Student: The target is the cytotoxic translational repressor of a toxin-antitoxin stability system from Pseudonocardiales.

Target sequence: MAYRIVTDPRVLDQIRKLPDDVLDDFVEVYDFLELVPWSAPPYNIAKPDGPMRQLDFAEGRGCVTYLVLDDQDRVDVLDVTWLG

Starting minibinder: QALLKNSGAYAKKREEFRKKARKFLKLFLRGKINEKIKKEIDEFLQDLLNFARRLNDPELVKEIEEIKEKAKKGDEAMFEALLMVLAVFAEAR

Predicted starting complex, target first:
Amino acid sequence: MAYRIVTDPRVLDQIRKLPDDVLDDFVEVYDFLELVPWSAPPYNIAKPDGPMRQLDFAEGRGCVTYLVLDDQDRVDVLDVTWLG
Amino acid sequence: QALLKNSGAYAKKREEFRKKARKFLKLFLRGKINEKIKKEIDEFLQDLLNFARRLNDPELVKEIEEIKEKAKKGDEAMFEALLMVLAVFAEAR
């Protein structure tokens, strides 16, 4: 069973500000979060099994921070940062 | 041999549905959802339901019916419904 992805409106606004070509590829990030959210590195490297994960996209020019809630089969997208 | 052909046709159709769901998700992320696009999404979800019925797959029919009901509950719910379509037709499940 895949994860249910919850994205706060503030984060949706962050995603909408991505360049158009990057935005086309961002749907692939949602595929990753739905299927294999634990495969990304931990947000805090000192806590490798922590539920907060961070995934680079666009060759490291952006990153997504999210929280995996396994007890609810849910992923909460907390931040999308575009570094340019 | 014939089983592989039938599996291949099903796999091809699944990929077509995922591609279309991604198209609508991109439109949503770009803020380009209007009444016309919402109608196209509804027609797409109905096409999925019809497909599930032709397969005689009652579990898939139930999942698509739930997705269609969710899509009626607002723009954020419609976005989540399209994400559920991607998950339903994913091969990595």

All structures and outcomes here are model predictions, so experiments might show something different.

What's mutating the binder's Leu29 to Tyr likely to do to binding?

Tutor: Likely diminish it greatly. Leu29, on helix 2, rests against target Ile15 and Leu23 and makes a backbone hydrogen bond to Arg16. With tyrosine, no reliable bound arrangement emerges, perhaps because its hydroxyl is awkward in this greasy patch.

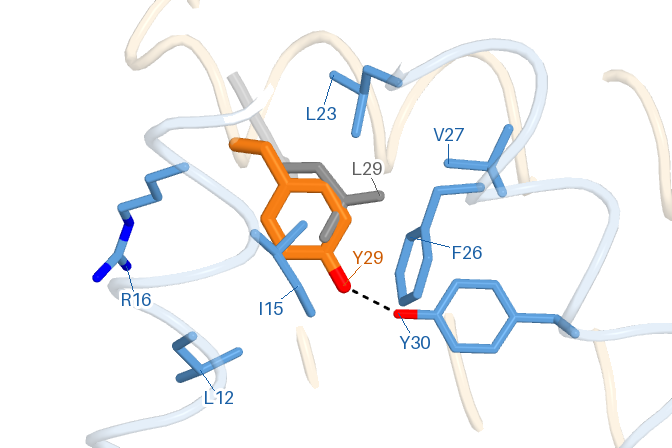
Binder Leu29 to Tyr near target Ile15, Arg16 and Leu23, with the old side chain gray, the new one orange and target residues blue. These views use one predicted model apiece and draw its polar contacts as dashes; a bond that most other predictions lack is treated as absent in the text.

Student: How is the thermodynamic favourability of binding affected by Leu29 to Gln, Phe79 to Val and Met84 to Lys?

Tutor: It is predicted to drop sharply, and the binder's placement becomes uncertain. On helix 5, Phe79 lies against target Leu12 and Tyr30, while Met84 has no stable contact. Weakening two hydrophobic contacts at once may be responsible.

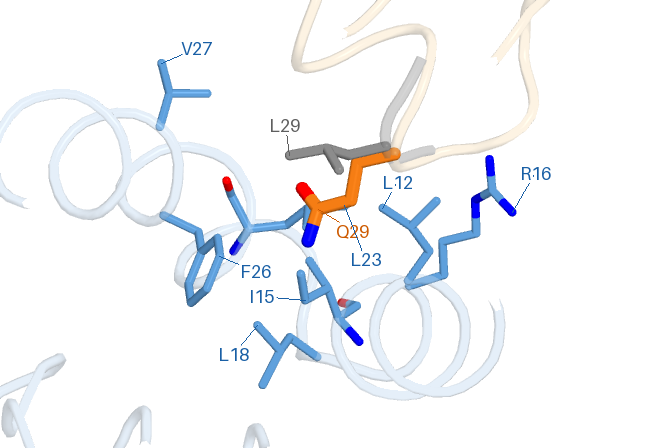
Binder Leu29 to Gln, overlaid on the earlier pose, near target Ile15 and Leu23.

Student: Is the mutant with Arg22 to Trp, Arg30 to Glu and Leu83 to Phe better, worse or the same as the running best?

Tutor: Far worse, by prediction, with no dependable docking. On helix 2, Arg22 forms salt bridges with target Glu28 and Asp31, and Arg30 with target Asp24. Neither replacement can pair with those acids. Binder Leu83, which meets target Tyr30 from helix 5, also grows, so the blame may be shared.

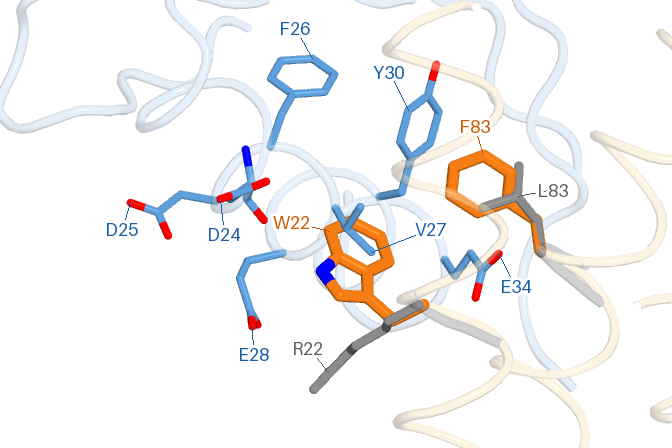
Binder Arg22 to Trp and Leu83 to Phe, overlaid on the earlier pose, near target Val27, Glu28 and Tyr30.

Student: If we mutate Glu15 to Asp, Arg22 to Lys and Ala87 to Asp, do we lose affinity?

Tutor: Yes, predicted affinity falls steeply, and the complex is unresolved. Binder Glu15 has no lasting contact, and Lys22 keeps its positive charge. Ala87, on helix 5, makes a backbone hydrogen bond to target Glu34, so an aspartate there might be repelled.

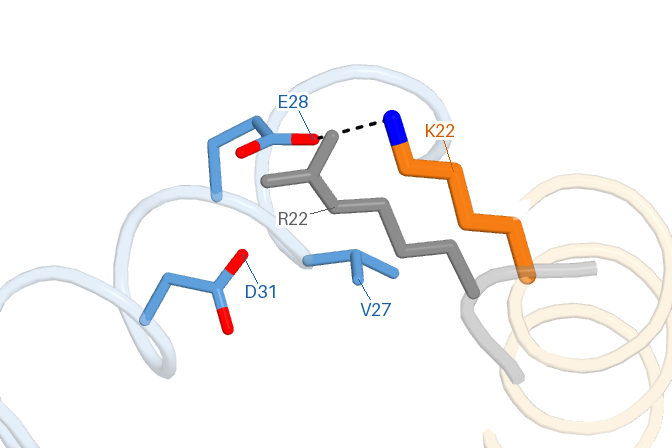
Binder Arg22 to Lys near target Val27, Glu28 and Asp31.

Student: What's Leu83 to Val alone likely to do to binding?

Tutor: Likely diminish it. The binder no longer settles convincingly on the target. Valine is shorter and less suited to helices, so it may fail to reach target Tyr30 as leucine does.

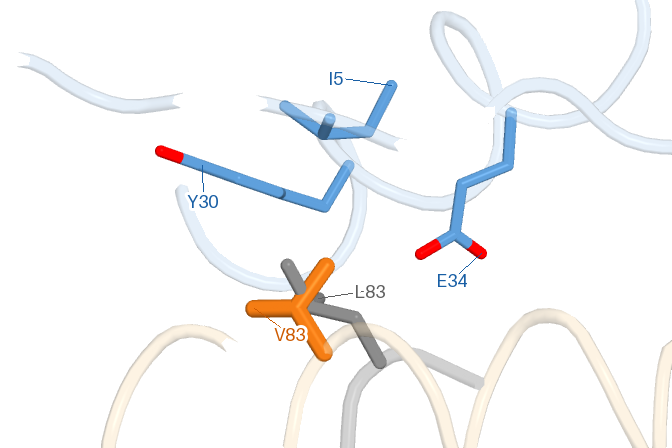
Binder Leu83 to Val near target Ile5, Tyr30 and Glu34.

Student: How does Leu83 to Phe affect the favourability of binding?

Tutor: It goes far down in the prediction, again without a trustworthy placement. The ring may be too bulky beside target Tyr30. With smaller and larger side chains both losing, this spot seems to select for shape.

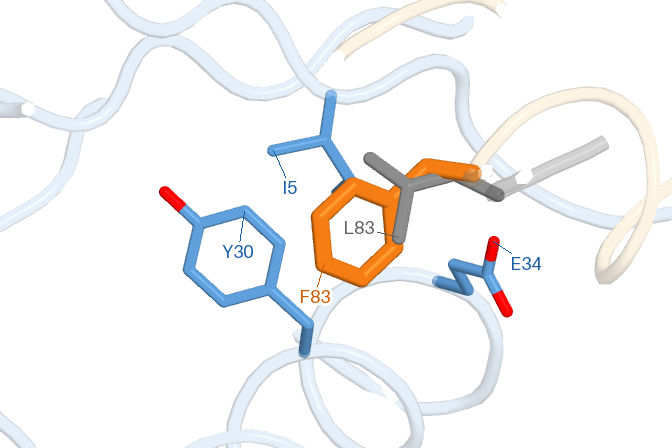
Binder Leu83 to Phe near target Ile5, Tyr30 and Glu34.

Student: How does the mutant with Leu29 to Phe, Phe79 to Tyr and Leu83 to Pro compare with the running best?

Tutor: It is predicted to be far worse, with no clear binding mode. All three positions normally touch the target's hydrophobic surface. Proline could distort helix 5 where it meets target Tyr30, though this mutant cannot separate the effects.

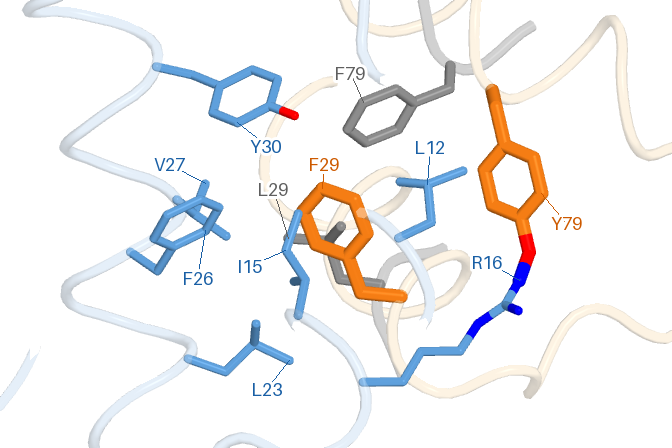
Binder Leu29 to Phe and Phe79 to Tyr near target Leu12, Ile15, Leu23 and Tyr30.

Student: If we mutate only Arg22 to Lys, do we lose affinity?

Tutor: No, we are predicted to gain it. Lysine keeps the salt bridges to target Glu28 and Asp31 and the contact with Val27, and also lies against Glu28. The shorter cation may fit more snugly. Lys22 is carried forward in the running best, and its earlier failure probably reflects the accompanying mutations.

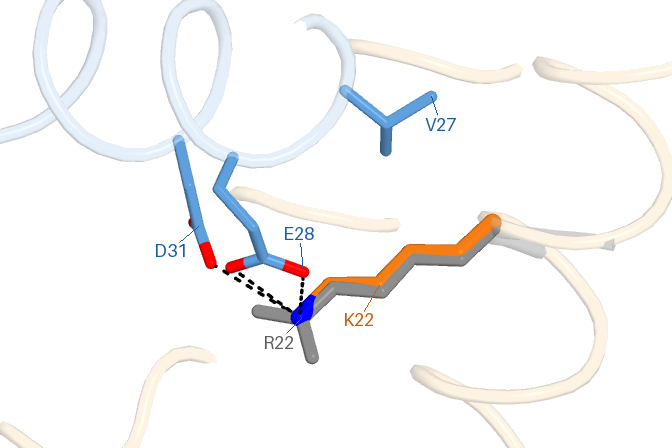
Binder Arg22 to Lys beside target Val27, Glu28 and Asp31.

Student: What are Arg18 to Glu, Phe28 to Tyr and Leu29 to Ser likely to do to binding?

Tutor: Likely diminish it severely, leaving no credible complex. On helix 2, Arg18 pairs with target Asp31, and Phe28 makes a backbone hydrogen bond to target Arg16. Glutamate could repel that aspartate, while serine probably leaves the hydrophobic patch unfilled.

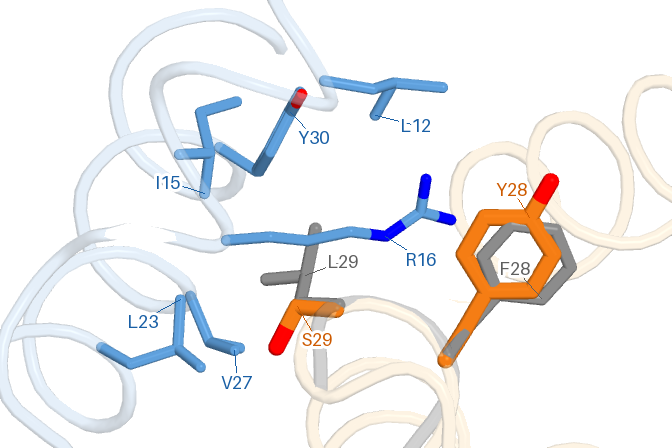
Binder Leu29 to Ser and Phe28 to Tyr, overlaid on the earlier pose, near target Ile15, Arg16 and Leu23.

Student: How is binding favourability affected by Leu29 to Tyr, Glu59 to Lys and Leu83 to Val?

Tutor: It is computed to go down. Binder Tyr29 does find a place here, against target Ile15, Arg16 and Leu23, with a hydrogen bond to Tyr30. But binder Val83 only grazes target Ile5 and Glu34, and both it and binder Phe79 lose target Tyr30. That may outweigh gains such as binder Leu86 reaching that ring. Position 59, on helix 4, makes no stable contact either way.

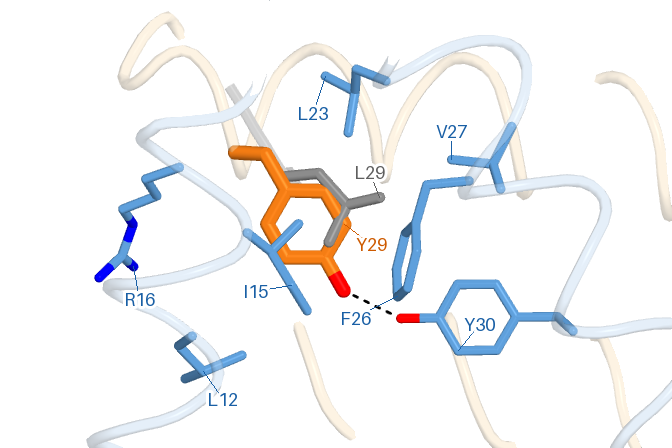
Binder Leu29 to Tyr near target Ile15, Arg16, Leu23 and Tyr30.

Student: Is the mutant with Arg30 to Lys, Leu86 to Met and Ala87 to Glu better, worse or the same?

Tutor: Worse, as modelled. Binder Arg30 bridges target Asp20 and Asp24, whereas lysine reaches only Asp24. Binder Met86 and Glu87 settle against target Asp31 and Ala2 respectively, but binder Leu29 loses its hydrogen bond to target Arg16, and binder Ala90 leaves target Leu35. No single cause is isolated.

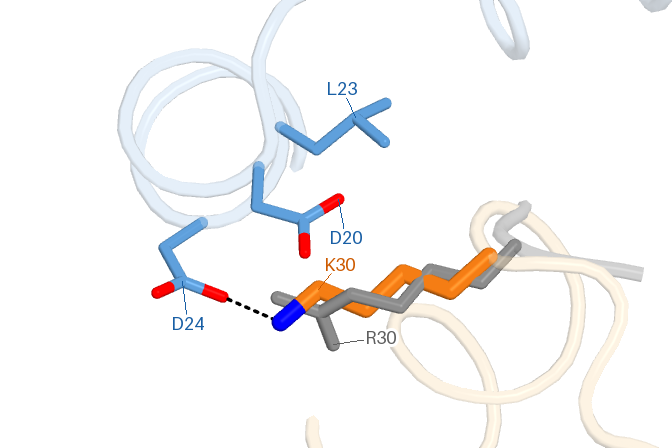
Binder Arg30 to Lys near target Asp20, Leu23 and Asp24.

Student: If we mutate Leu29 to Phe, Asn56 to Gly and Phe79 to Tyr, do we lose affinity?

Tutor: No, predicted affinity rises greatly. Binder Phe29 nestles against target Leu12, Ile15, Arg16 and Leu23, while binder Tyr79 hydrogen-bonds to target Thr7 and Tyr30. Loop position 56 has no steady contact before or after. Fuller packing and new hydrogen bonds plausibly help, though the credit cannot be divided. All three join the running best, which points to proline as the likely problem when these rings appeared earlier.

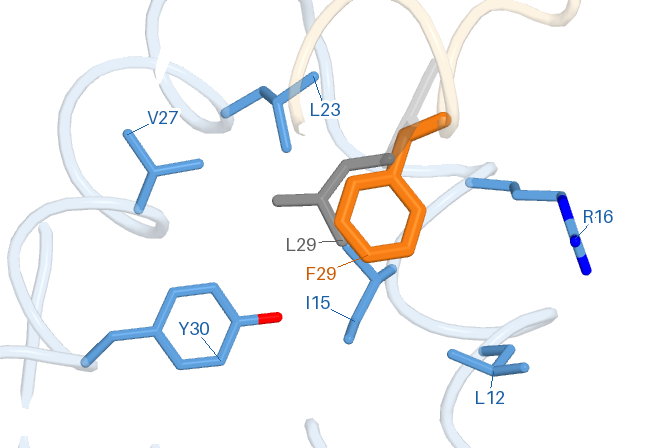
Binder Leu29 to Phe near target Leu12, Ile15, Arg16 and Leu23.

Student: What are Phe29 to Gln, Arg30 to Glu and Ala87 to Tyr likely to do to binding?

Tutor: Likely diminish it drastically, with no convincing fit. In the running best, Arg30 pairs with target Asp20 and hydrogen-bonds to the backbone of target Arg16, Leu18 and Pro19, a role glutamate cannot fill. Glutamine also removes the ring at 29, and tyrosine may crowd target Glu34.

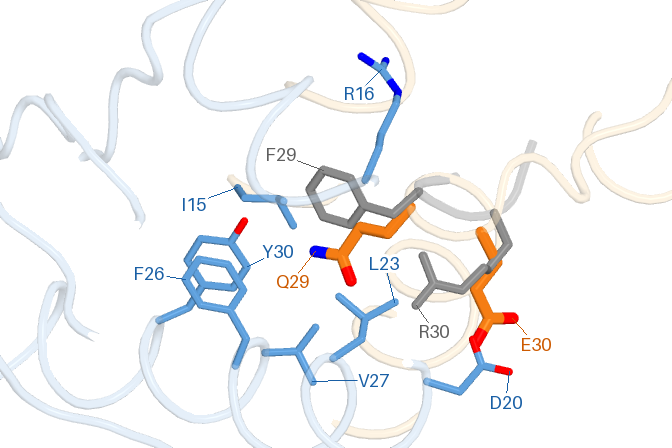
Binder Arg30 to Glu and Phe29 to Gln, overlaid on the earlier pose, near target Arg16, Asp20 and Leu23.

Student: How is binding favourability affected by Leu25 to Ile, Glu59 to Lys and Arg93 to Gln?

Tutor: It is predicted to be about unchanged, so the running best stays. On helix 2, isoleucine meets target Tyr30 just as leucine does. Binder positions 59 and 93 make no lasting contact in either form.

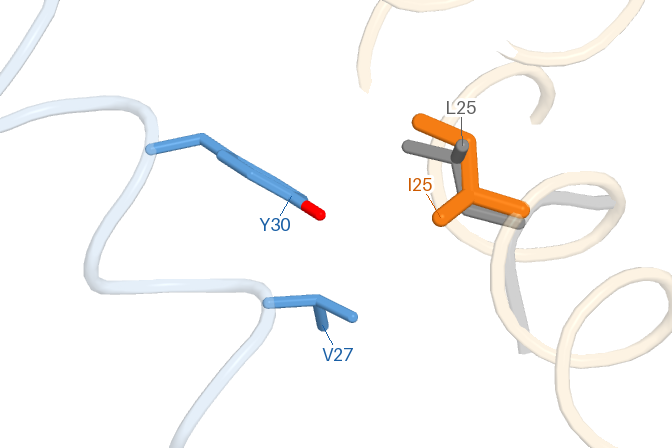
Binder Leu25 to Ile near target Val27 and Tyr30.

Student: Is the Phe29 to Met mutant better, worse or the same as the running best?

Tutor: Far worse, by prediction. Methionine keeps target Ile15 and Leu23 but trades Leu12 and Arg16 for Phe26, Val27 and Tyr30. Binder Lys22, Leu25 and Lys26 also lose some packing, suggesting that the rigid ring seats helix 2 better than a flexible chain does.

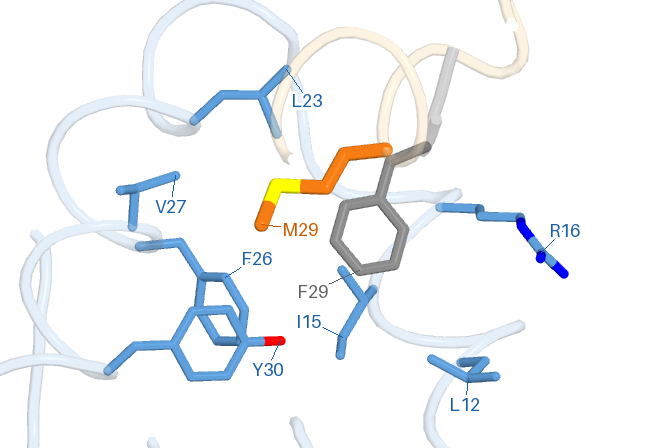
Binder Phe29 to Met near target Leu12, Ile15, Leu23 and Phe26.

Student: If we mutate Arg18 to Lys, Glu91 to Met and Arg93 to Glu, do we lose affinity?

Tutor: No, predicted affinity is roughly kept. Binder Lys18 retains the salt bridge to target Asp31 but not Glu34. In the binder's tail, Met91 reaches target Met1 and Glu93 stays free, while binder Arg30 and Ala90 lose some packing. These shifts may be minor or may cancel, and the mutations are not carried forward.

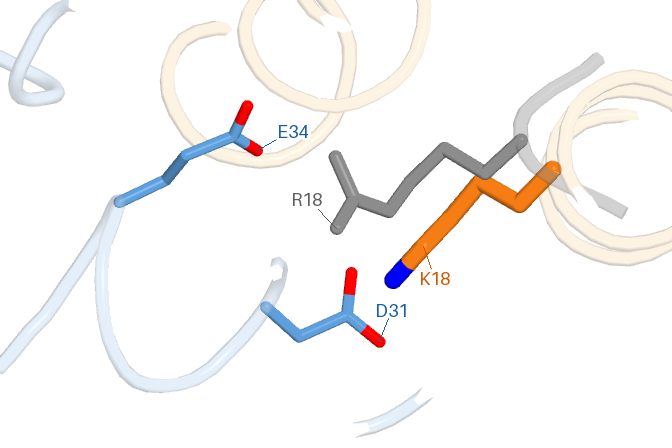
Binder Arg18 to Lys near target Asp31 and Glu34.

Student: Which design is best overall?

Tutor: The one carrying Arg22 to Lys, Leu29 to Phe, Asn56 to Gly and Phe79 to Tyr. It is predicted to bind far better than the start, with a confidently modelled interface.

Its sequence: QALLKNSGAYAKKREEFRKKAKKFLKLFFRGKINEKIKKEIDEFLQDLLNFARRLGDPELVKEIEEIKEKAKKGDEAMYEALLMVLAVFAEAR

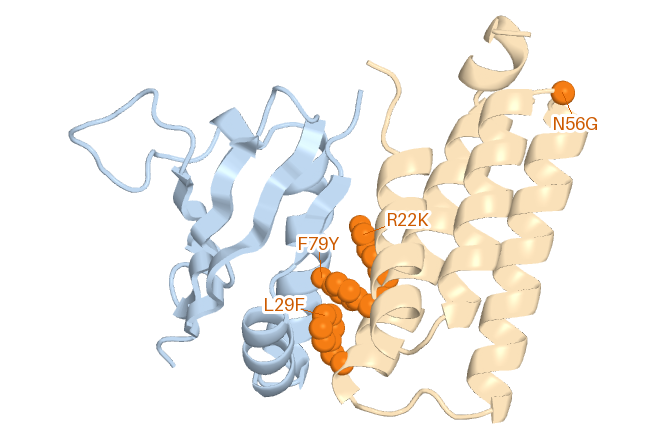
The whole final complex, with the target pale blue, the binder pale orange and side chains that differ from the start as orange spheres.

Student: What does this target want from a binder?

Tutor: The predictions favor a closely fitted hydrophobic centre, built from binder helices 2 and 5. Binder Phe29 covers target Leu12, Ile15 and Leu23, alongside binder Tyr79 hydrogen-bonding to target Thr7 and Tyr30. That same target tyrosine is best met by leucine at binder position 83, with leucine or isoleucine at 25.

Around this centre, they favor positive charges facing the target's acids: lysine at 22 for target Glu28 and Asp31, arginine at 30 for target Asp20 and the nearby backbone, and either at 18 for target Asp31.

They disfavor tyrosine or methionine at binder position 29, and valine or phenylalanine at 83. Glutamine or serine at 29, proline at 83 and acids at 18, 30 or 87 also look worth avoiding, though that evidence comes only from combined mutations.